# Binding a helical needle subunit with a nanobody

A helical surface poses an awkward chemical problem: a binder must cover exposed hydrocarbon side chains while satisfying the polar groups between them, with little free backbone to pair with. The target here was an EscF/YscF/HrpA family type III secretion system needle major subunit from Alteromonadales, and the binder was a 116-residue nanobody. All structures and binding changes came from computer prediction, with nothing measured at the bench.

Target sequence: MAITWSAIEHKVYDTDKGNLKTVSTELQEVADATAGTLDSALADLKNDPNNPAMLANFQASVNEYSVVMSLVATVQKSIKDAMSTIVQKMG

Starting nanobody: EVQLVESGGGQVETGGSLRLSCQASGSTFSSYAMAWFRQRPGKEREFVATILPVTGATTYGSSVKGRFTISRDNAKSTVYLQMNSLKPEDTAVYYCYAEGARSKSWGQGTQVTVSS

The predicted pose of the binder on its target:
């Protein structure tokens, strides 16, 4: 018997079939937007390289990108743990 | 490292509202991504909401989107979760979570119970 990803997603979080996929996709979109913000901050710094505010803004954008990527990993681990529990109960 | 303490949990009827607070102490709160997770009875911990430190961008779990709102007040080192239109399936222990570049911190959790 084949177990579909939709069936696993439904059992892992709640009755909403799209929850696992939607959350993962939305976080990835935020990460992409954060990369865009980082590009803009770098461009601003290049245009005014001796400005301490531009340097601080660039550093903050790098930090934000880093924490977003770590947060994605944390959410993915939560999903993996829930999937492992469901598979164990099925066996 | 940051220490997190949640408050505002309790019992509420279906359709009601609650506001959770999470007070942070320690390192620079303003550089952390803040999030809420919850653990419903018999289930694994699941993502609820997050708010980023610089852009303030938010992301919500699909089961709470449109009903819950995450916000932060960096001056008070506090993150909030406004929960509206509560349902029995929202019953869970809610955990505050802080993601920094070098550290991760969880709160101890606050119980939310939504009765029929």
């Amino acid at each position: 018997m084949a177990i579909t990803w939709s069936a696993i997603e439904h059992k892992v979080y709640d009755t909403d079939k799209g929850n696992l996929k939607t959350v993962s996709t939305e976080l990835q979109e935020v990460a992409d937007a954060t990369a865009g913000t980082l590009d803009s901050a770098l461009a601003d710094l290049k245009n005014d390289p001796n400005n301490p505010a531009m340097l601080a803004n660039f550093q903050a954008s790098v930090n934000e990108y880093s924490v977003v990527m770590s947060l994605v990993a944390t959410v993915q681990k939560s999903i993996k743990d829930a999937m492992s529990t469901i598979v164990q109960k099925m066996g | 490292e940051v220490q997190l303490v949640e408050s505002g949990g309790g019992q509420v009827e279906t359709g009601g509202s609650l506001r959770l607070s999470c007070q942070a102490s320690g390192s620079t709160f303003s550089s952390y991504a803040m999030a809420w997770f919850r653990q419903r009875p018999g289930k694994e911990r699941e993502f609820v909401a997050t708010i980023l430190p610089v852009t303030g961008a938010t992301t919500y779990g699909s089961s709470v989107k449109g009903r819950f709102t995450i916000s932060r007040d960096n001056a008070k080192s506090t993150v909030y979760l406004q929960m509206n239109s509560l349902k029995p399936e929202d019953t869970a222990v809610y955990y505050c979570y802080a993601e920094g570049a070098r550290s991760k911190s969880w709160g101890q959790g606050t119980q939310v119970t939504v009765s029929s």

Numbering runs sequentially along each chain, without an antibody scheme. In the starting model, the binder's CDR2 lay against target Glu26, Leu27, Val30 and Glu64, CDR3 met the stretch from Val67 to Thr74, and framework residues extended the interface.

## 1. T59R

With T59R included, the binder was predicted to underperform the starting design. Thr59 in CDR2 had packed on target Glu26 and Leu27. Arginine might seem a natural partner for that glutamate, but the mutant gave no reliable pose, perhaps because the long, charged side chain fitted poorly beside the leucine.

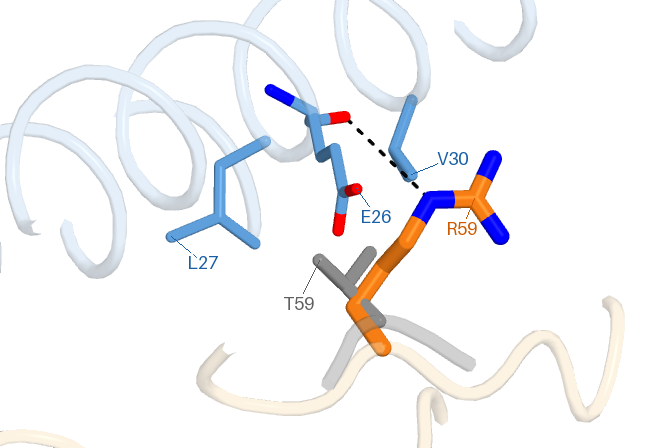
T59R near target Glu26, Leu27 and Val30, with the old side chain gray, the new one orange and target residues blue. Each close-up shows one of several predicted models, with close polar atoms joined by dashes; only those that persist from model to model count as bonds in the text.

## 2. A101V

Engineering in A101V left the target with an essentially unchanged partner in the prediction. Ala101 in CDR3 only grazed target Asn63 and Val67. Valine packed on Asn63, but hydrocarbon against a polar amide probably offered little, and alanine stayed.

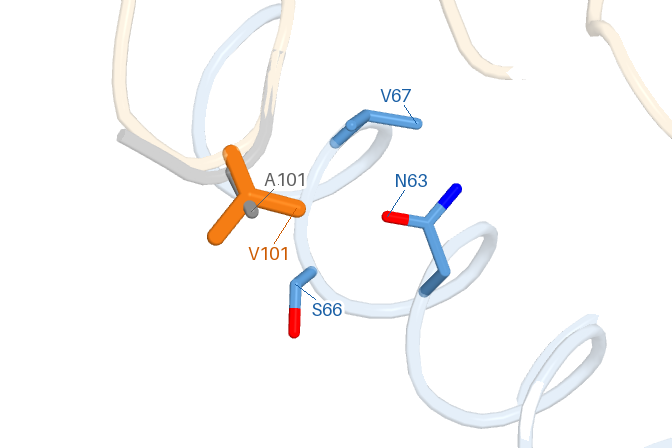
A101V beside target Asn63, Ser66 and Val67.

## 3. A33Y

The A33Y mutant was classed as roughly neutral for predicted affinity. The binder's Ala33 in CDR1 had rested on target Val67, whereas tyrosine met target Thr37 in a different pose. The ring may have required that rearrangement, and it was not kept.

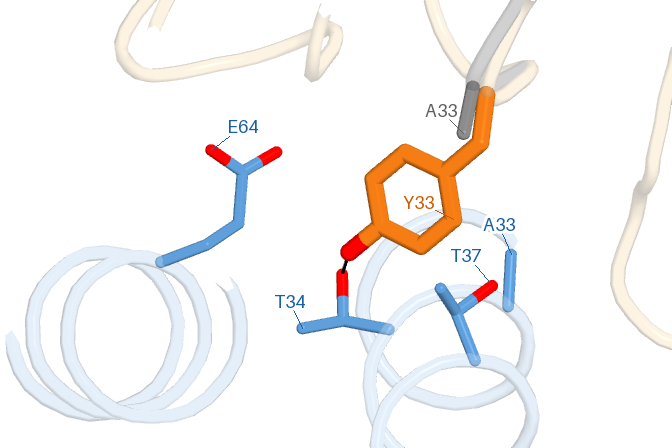
A33Y near target Thr34, Thr37 and Glu64, with the old binder laid onto the new pose.

## 4. V54Q

Predicted affinity increased following V54Q, making this the best design so far. Val54 in CDR2 had packed on target Ala60 and Glu64, with its backbone hydrogen-bonded to Glu64. Glutamine preserved these contacts and added hydrogen bonds to target Asn57 and Ser61, including the serine's backbone. Its amide apparently reached polar partners that valine could not use.

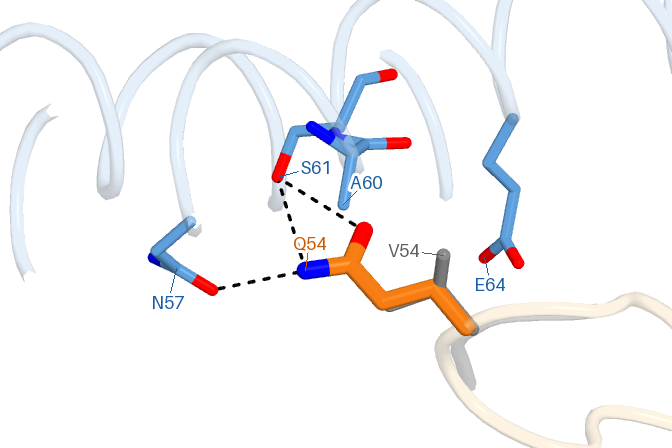
V54Q among target Asn57, Ala60, Ser61 and Glu64.

## 5. A57L and T59V

When A57L and T59V were made together, modelled recognition improved, and both were carried forward. In CDR2, Ala57 had lacked a steady contact, but leucine reached target Val30. Val59 also reached Val30 while retaining threonine's packing on Glu26 and Leu27.

Elsewhere, binder Thr55 gained contact with target Thr37, and binder Gln54 lost its hydrogen bonds to Ser61. Better burial of the hydrophobic patch was a plausible explanation, though this mutant could not divide the credit.

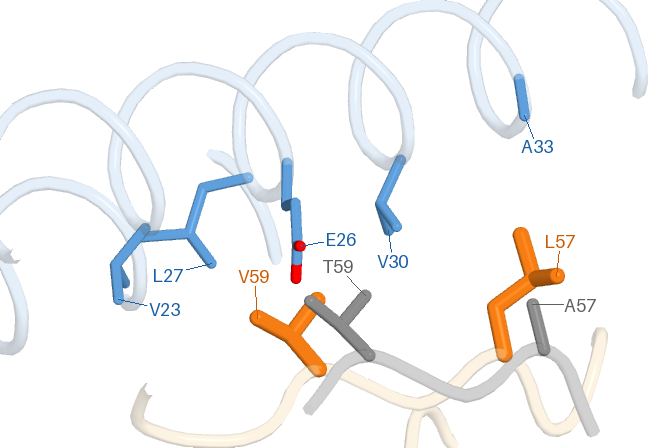
A57L and T59V around target Glu26, Leu27 and Val30.

## 6. T55I

Carrying T55I, the binder was expected to fall far behind the best design so far. Thr55 in CDR2 had packed on target Thr37 and Glu64, hydrogen-bonding to Glu64 through both side chain and backbone. Isoleucine retained only the backbone bond. Binder Gln54 also lost its bond to target Asn57, and Val59 its packing on Val30, suggesting that the hydroxyl helped seat the whole loop.

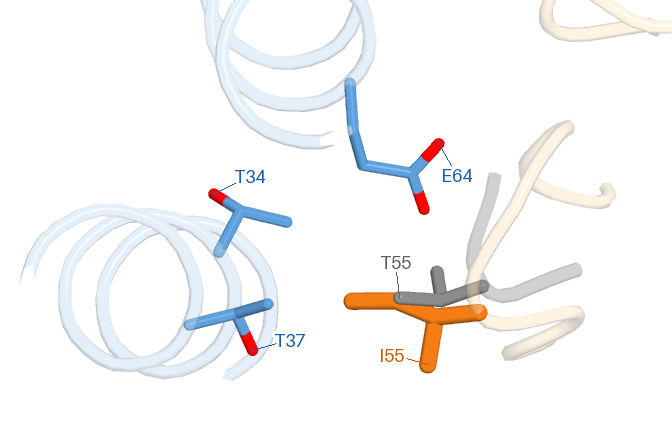
T55I near target Thr34, Thr37 and Glu64.

## 7. E99D

E99D gave the target a tighter predicted partner and joined the best design so far. Glu99 in CDR3 had packed on target Val67, Ser70 and Leu71 and hydrogen-bonded to Ser70. Aspartate kept the Ser70 contacts and traded the other packing for a hydrogen bond to the Leu71 backbone.

In the framework, Phe37 gained contact with target Val75, and Glu46 and Phe47 with target Tyr13, although binder Thr55 left Thr37. The shorter acid may have let the nanobody settle more closely.

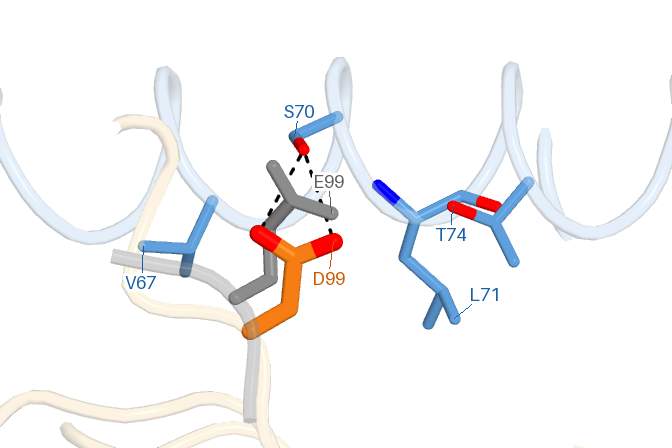
E99D beside target Val67, Ser70, Leu71 and Thr74.

## 8. L52M and P53L

The L52M and P53L double mutant was classed as strongly affinity-reducing in the prediction. In CDR2, Leu52 had packed on target Val30, Glu64 and Val68, and Pro53 on Glu64 and Val67. No dependable pose remained. Losing leucine's shape or proline's rigidity could have been responsible, but the two were not separated.

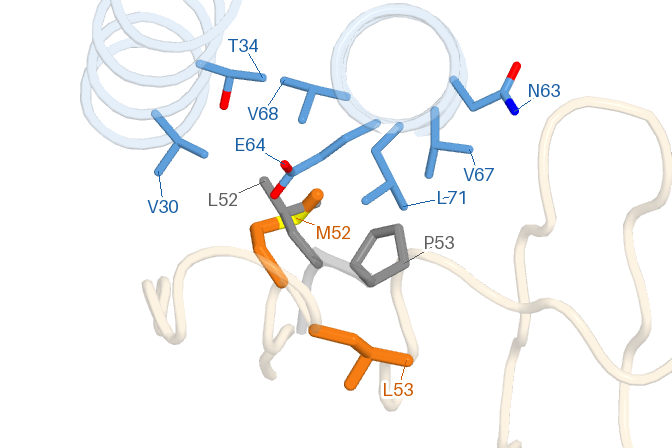
L52M and P53L near target Val30, Glu64, Val67 and Val68.

## 9. V59Y and D99N

Computed affinity dropped steeply following V59Y and D99N. Binder Val59 had covered target Glu26, Leu27 and Val30, while Asp99 had bonded to Ser70 and Leu71. The mutant could not be placed with confidence. Crowding by the ring and loss of the charge were both possible causes.

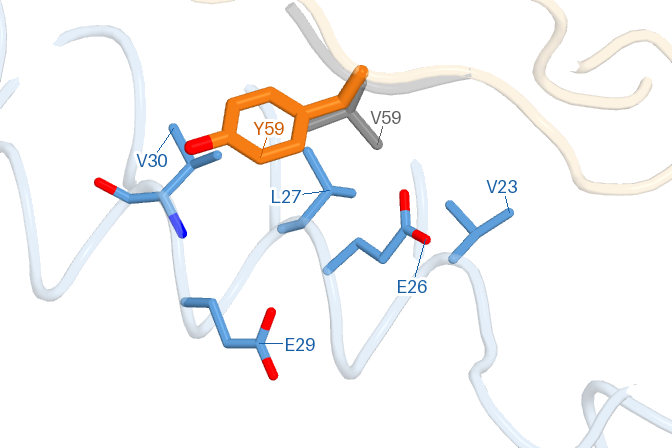
V59Y near target Glu26, Leu27 and Val30, with the mutant laid onto the earlier design's pose.

## 10. Q54S

Once Q54S was made, predicted recognition deteriorated. In the best design so far, binder Gln54 bonded to target Asn57 and, once again, Ser61. Serine bonded only to Glu64 and gave up the packing on Ala60 and Glu64. Binder Gly42 also lost its backbone bond to target Lys89, and Leu57 its contact with Val30. With valine and serine both behind glutamine, the position seemed to need reach as well as polarity.

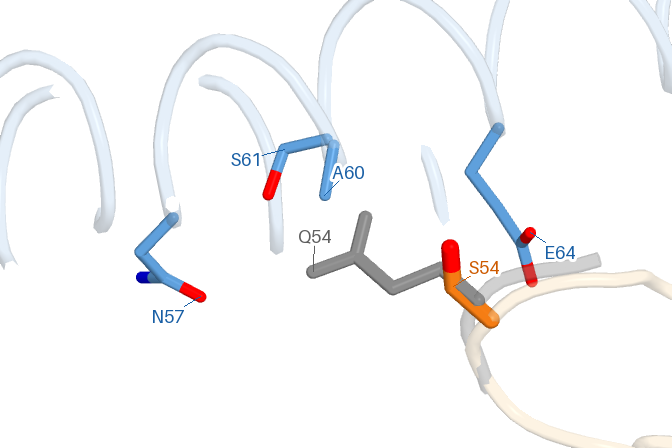
Q54S among target Asn57, Ala60, Ser61 and Glu64.

## 11. T50K

With T50K, the binder was predicted to do far worse than the best design so far. Thr50 in CDR2 had sat on target Leu71, and lysine yielded no trustworthy pose. Burying a long, charged side chain against that hydrophobic surface was probably too costly.

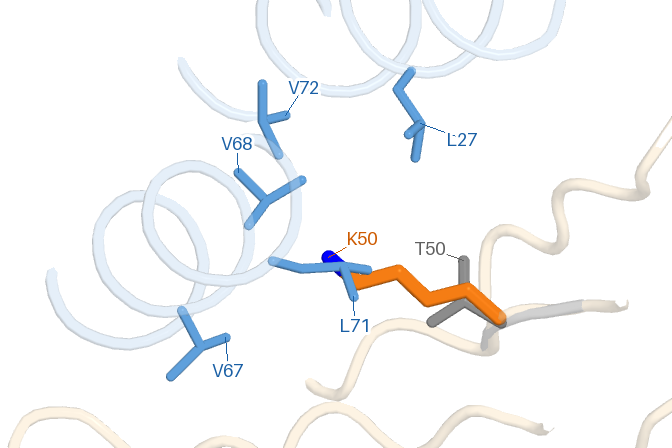
T50K near target Leu27, Val68 and Leu71, with the mutant laid onto the earlier design's pose.

## 12. V59T

Restoring threonine with V59T made a looser partner in the model. It still packed on target Glu26 and Leu27, but neither it nor binder Leu57 held Val30. Binder Phe47 lost its backbone bond to target Tyr13, while Ser62 gained contacts with target Asn19 and Thr22. This reversion showed that Val59 mattered individually, probably because a methyl suited the patch better than a similarly sized hydroxyl.

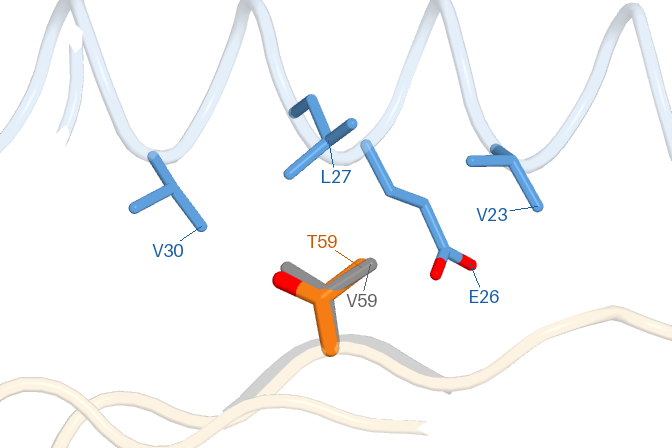
V59T beside target Val23, Glu26, Leu27 and Val30.

## 13. T58E

The T58E mutant fell into the affinity-reducing class by prediction. Thr58 in CDR2 had only brushed target Val30, and glutamate found no steady partner, so direct contacts explained little. The effect may have been indirect: binder Leu52 lost Val30, and Glu46 and Phe47 lost Tyr13, despite new packing by Phe37 and Ser62.

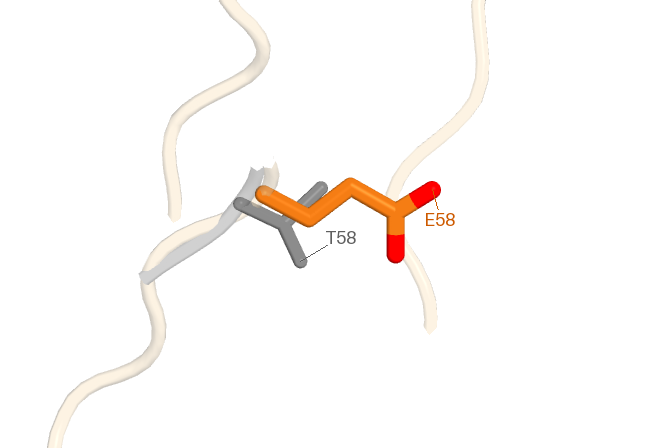
T58E, with no target residue close enough to be drawn.

## 14. S31K

Predicted affinity was roughly maintained following S31K, which was not adopted. Ser31 in CDR1 bonded to target Asn63 through its backbone, as did lysine. The distant bond from binder Gly42 to target Lys89 disappeared without evident cost.

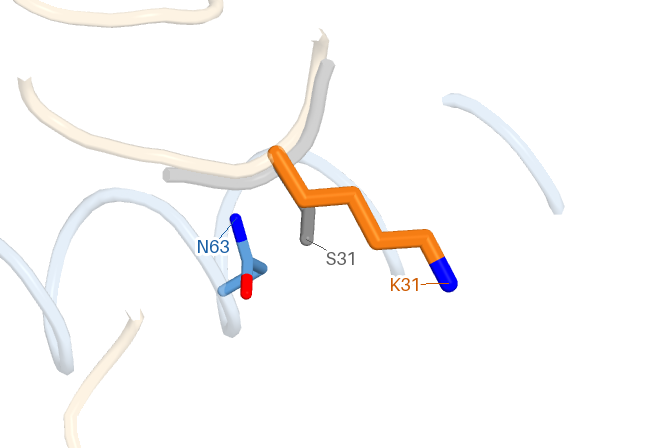
S31K beside target Asn63.

## 15. G100V

When G100V was made, modelled recognition deteriorated sharply. Gly100 in CDR3 had lightly touched target Val67, and valine merely grazed Val67 and Asn63. Neighboring Asp99 lost its packing on target Ser70, and the framework lost Tyr13 while gaining contacts with Thr74 and Asn19. The loop may have needed glycine's flexibility or small size.

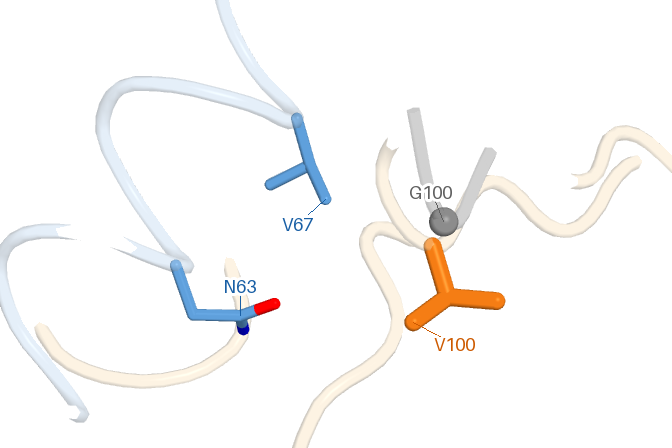
G100V near target Asn63 and Val67.

## 16. S31T

With S31T included, the binder was expected to track the best design so far closely, and serine stayed. As with lysine, the backbone bond to target Asn63 survived and binder Gly42's bond was lost. The side chain seemed to matter little here.

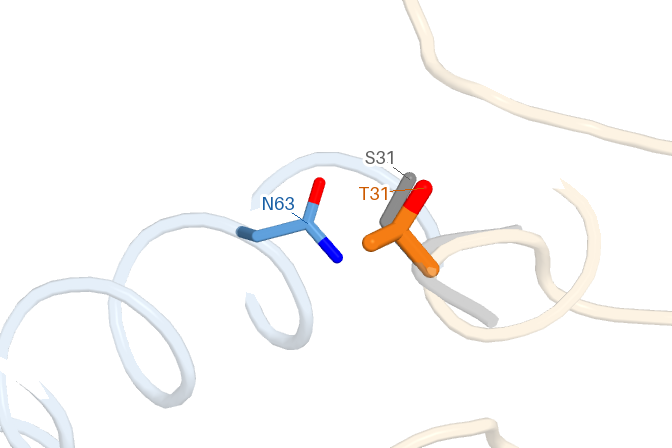
S31T beside target Asn63.

## 17. V59H

V59H presented the target with a looser predicted partner. Like valine, histidine packed on target Glu26, Leu27 and Val30. However, binder Leu57 lost Val30 and the framework lost Tyr13, picking up Leu71 and Asp81 instead. The larger, more polar ring apparently touched the same residues at its neighbors' expense.

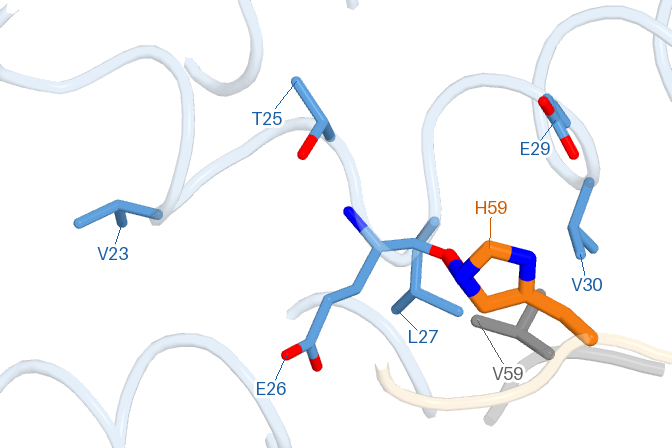
V59H near target Glu26, Leu27 and Val30.

## What this target wants

The best design overall combined V54Q, A57L, T59V and E99D. It was predicted to bind far better than the starting nanobody, with a confidently modelled interface.

Final sequence: EVQLVESGGGQVETGGSLRLSCQASGSTFSSYAMAWFRQRPGKEREFVATILPQTGLTVYGSSVKGRFTISRDNAKSTVYLQMNSLKPEDTAVYYCYADGARSKSWGQGTQVTVSS

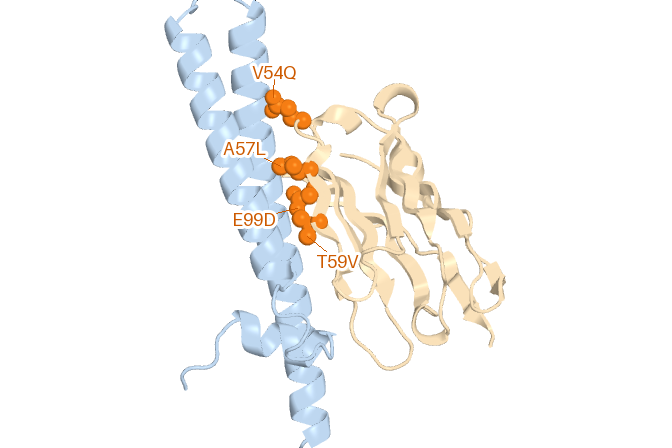
The final complex, with the target pale blue, the binder pale orange and side chains that differ from the start as orange spheres.

The predictions favored hydrophobic cover over target Leu27 and Val30, with a compact valine at binder position 59. Leu57 packed alongside it, though its contribution was never isolated. Around target Asn57, Ser61 and Glu64, they favored a long amide at binder position 54 and a hydroxyl at 55. Against target Ser70 and Leu71, the shorter acid was preferred at binder position 99.

They also favored keeping the binder's Thr50, Thr58, Gly100 and Leu52–Pro53 pair. The framework's hold on target Tyr13 appeared worth preserving, since several poorer mutants lost it, while binder positions 31 and 101 tolerated the changes tried. The main things to avoid were long charged side chains at binder positions 50 and 59, polar or bulky replacements for Val59, and extra hydrocarbon in place of the Thr55 hydroxyl or at Gly100.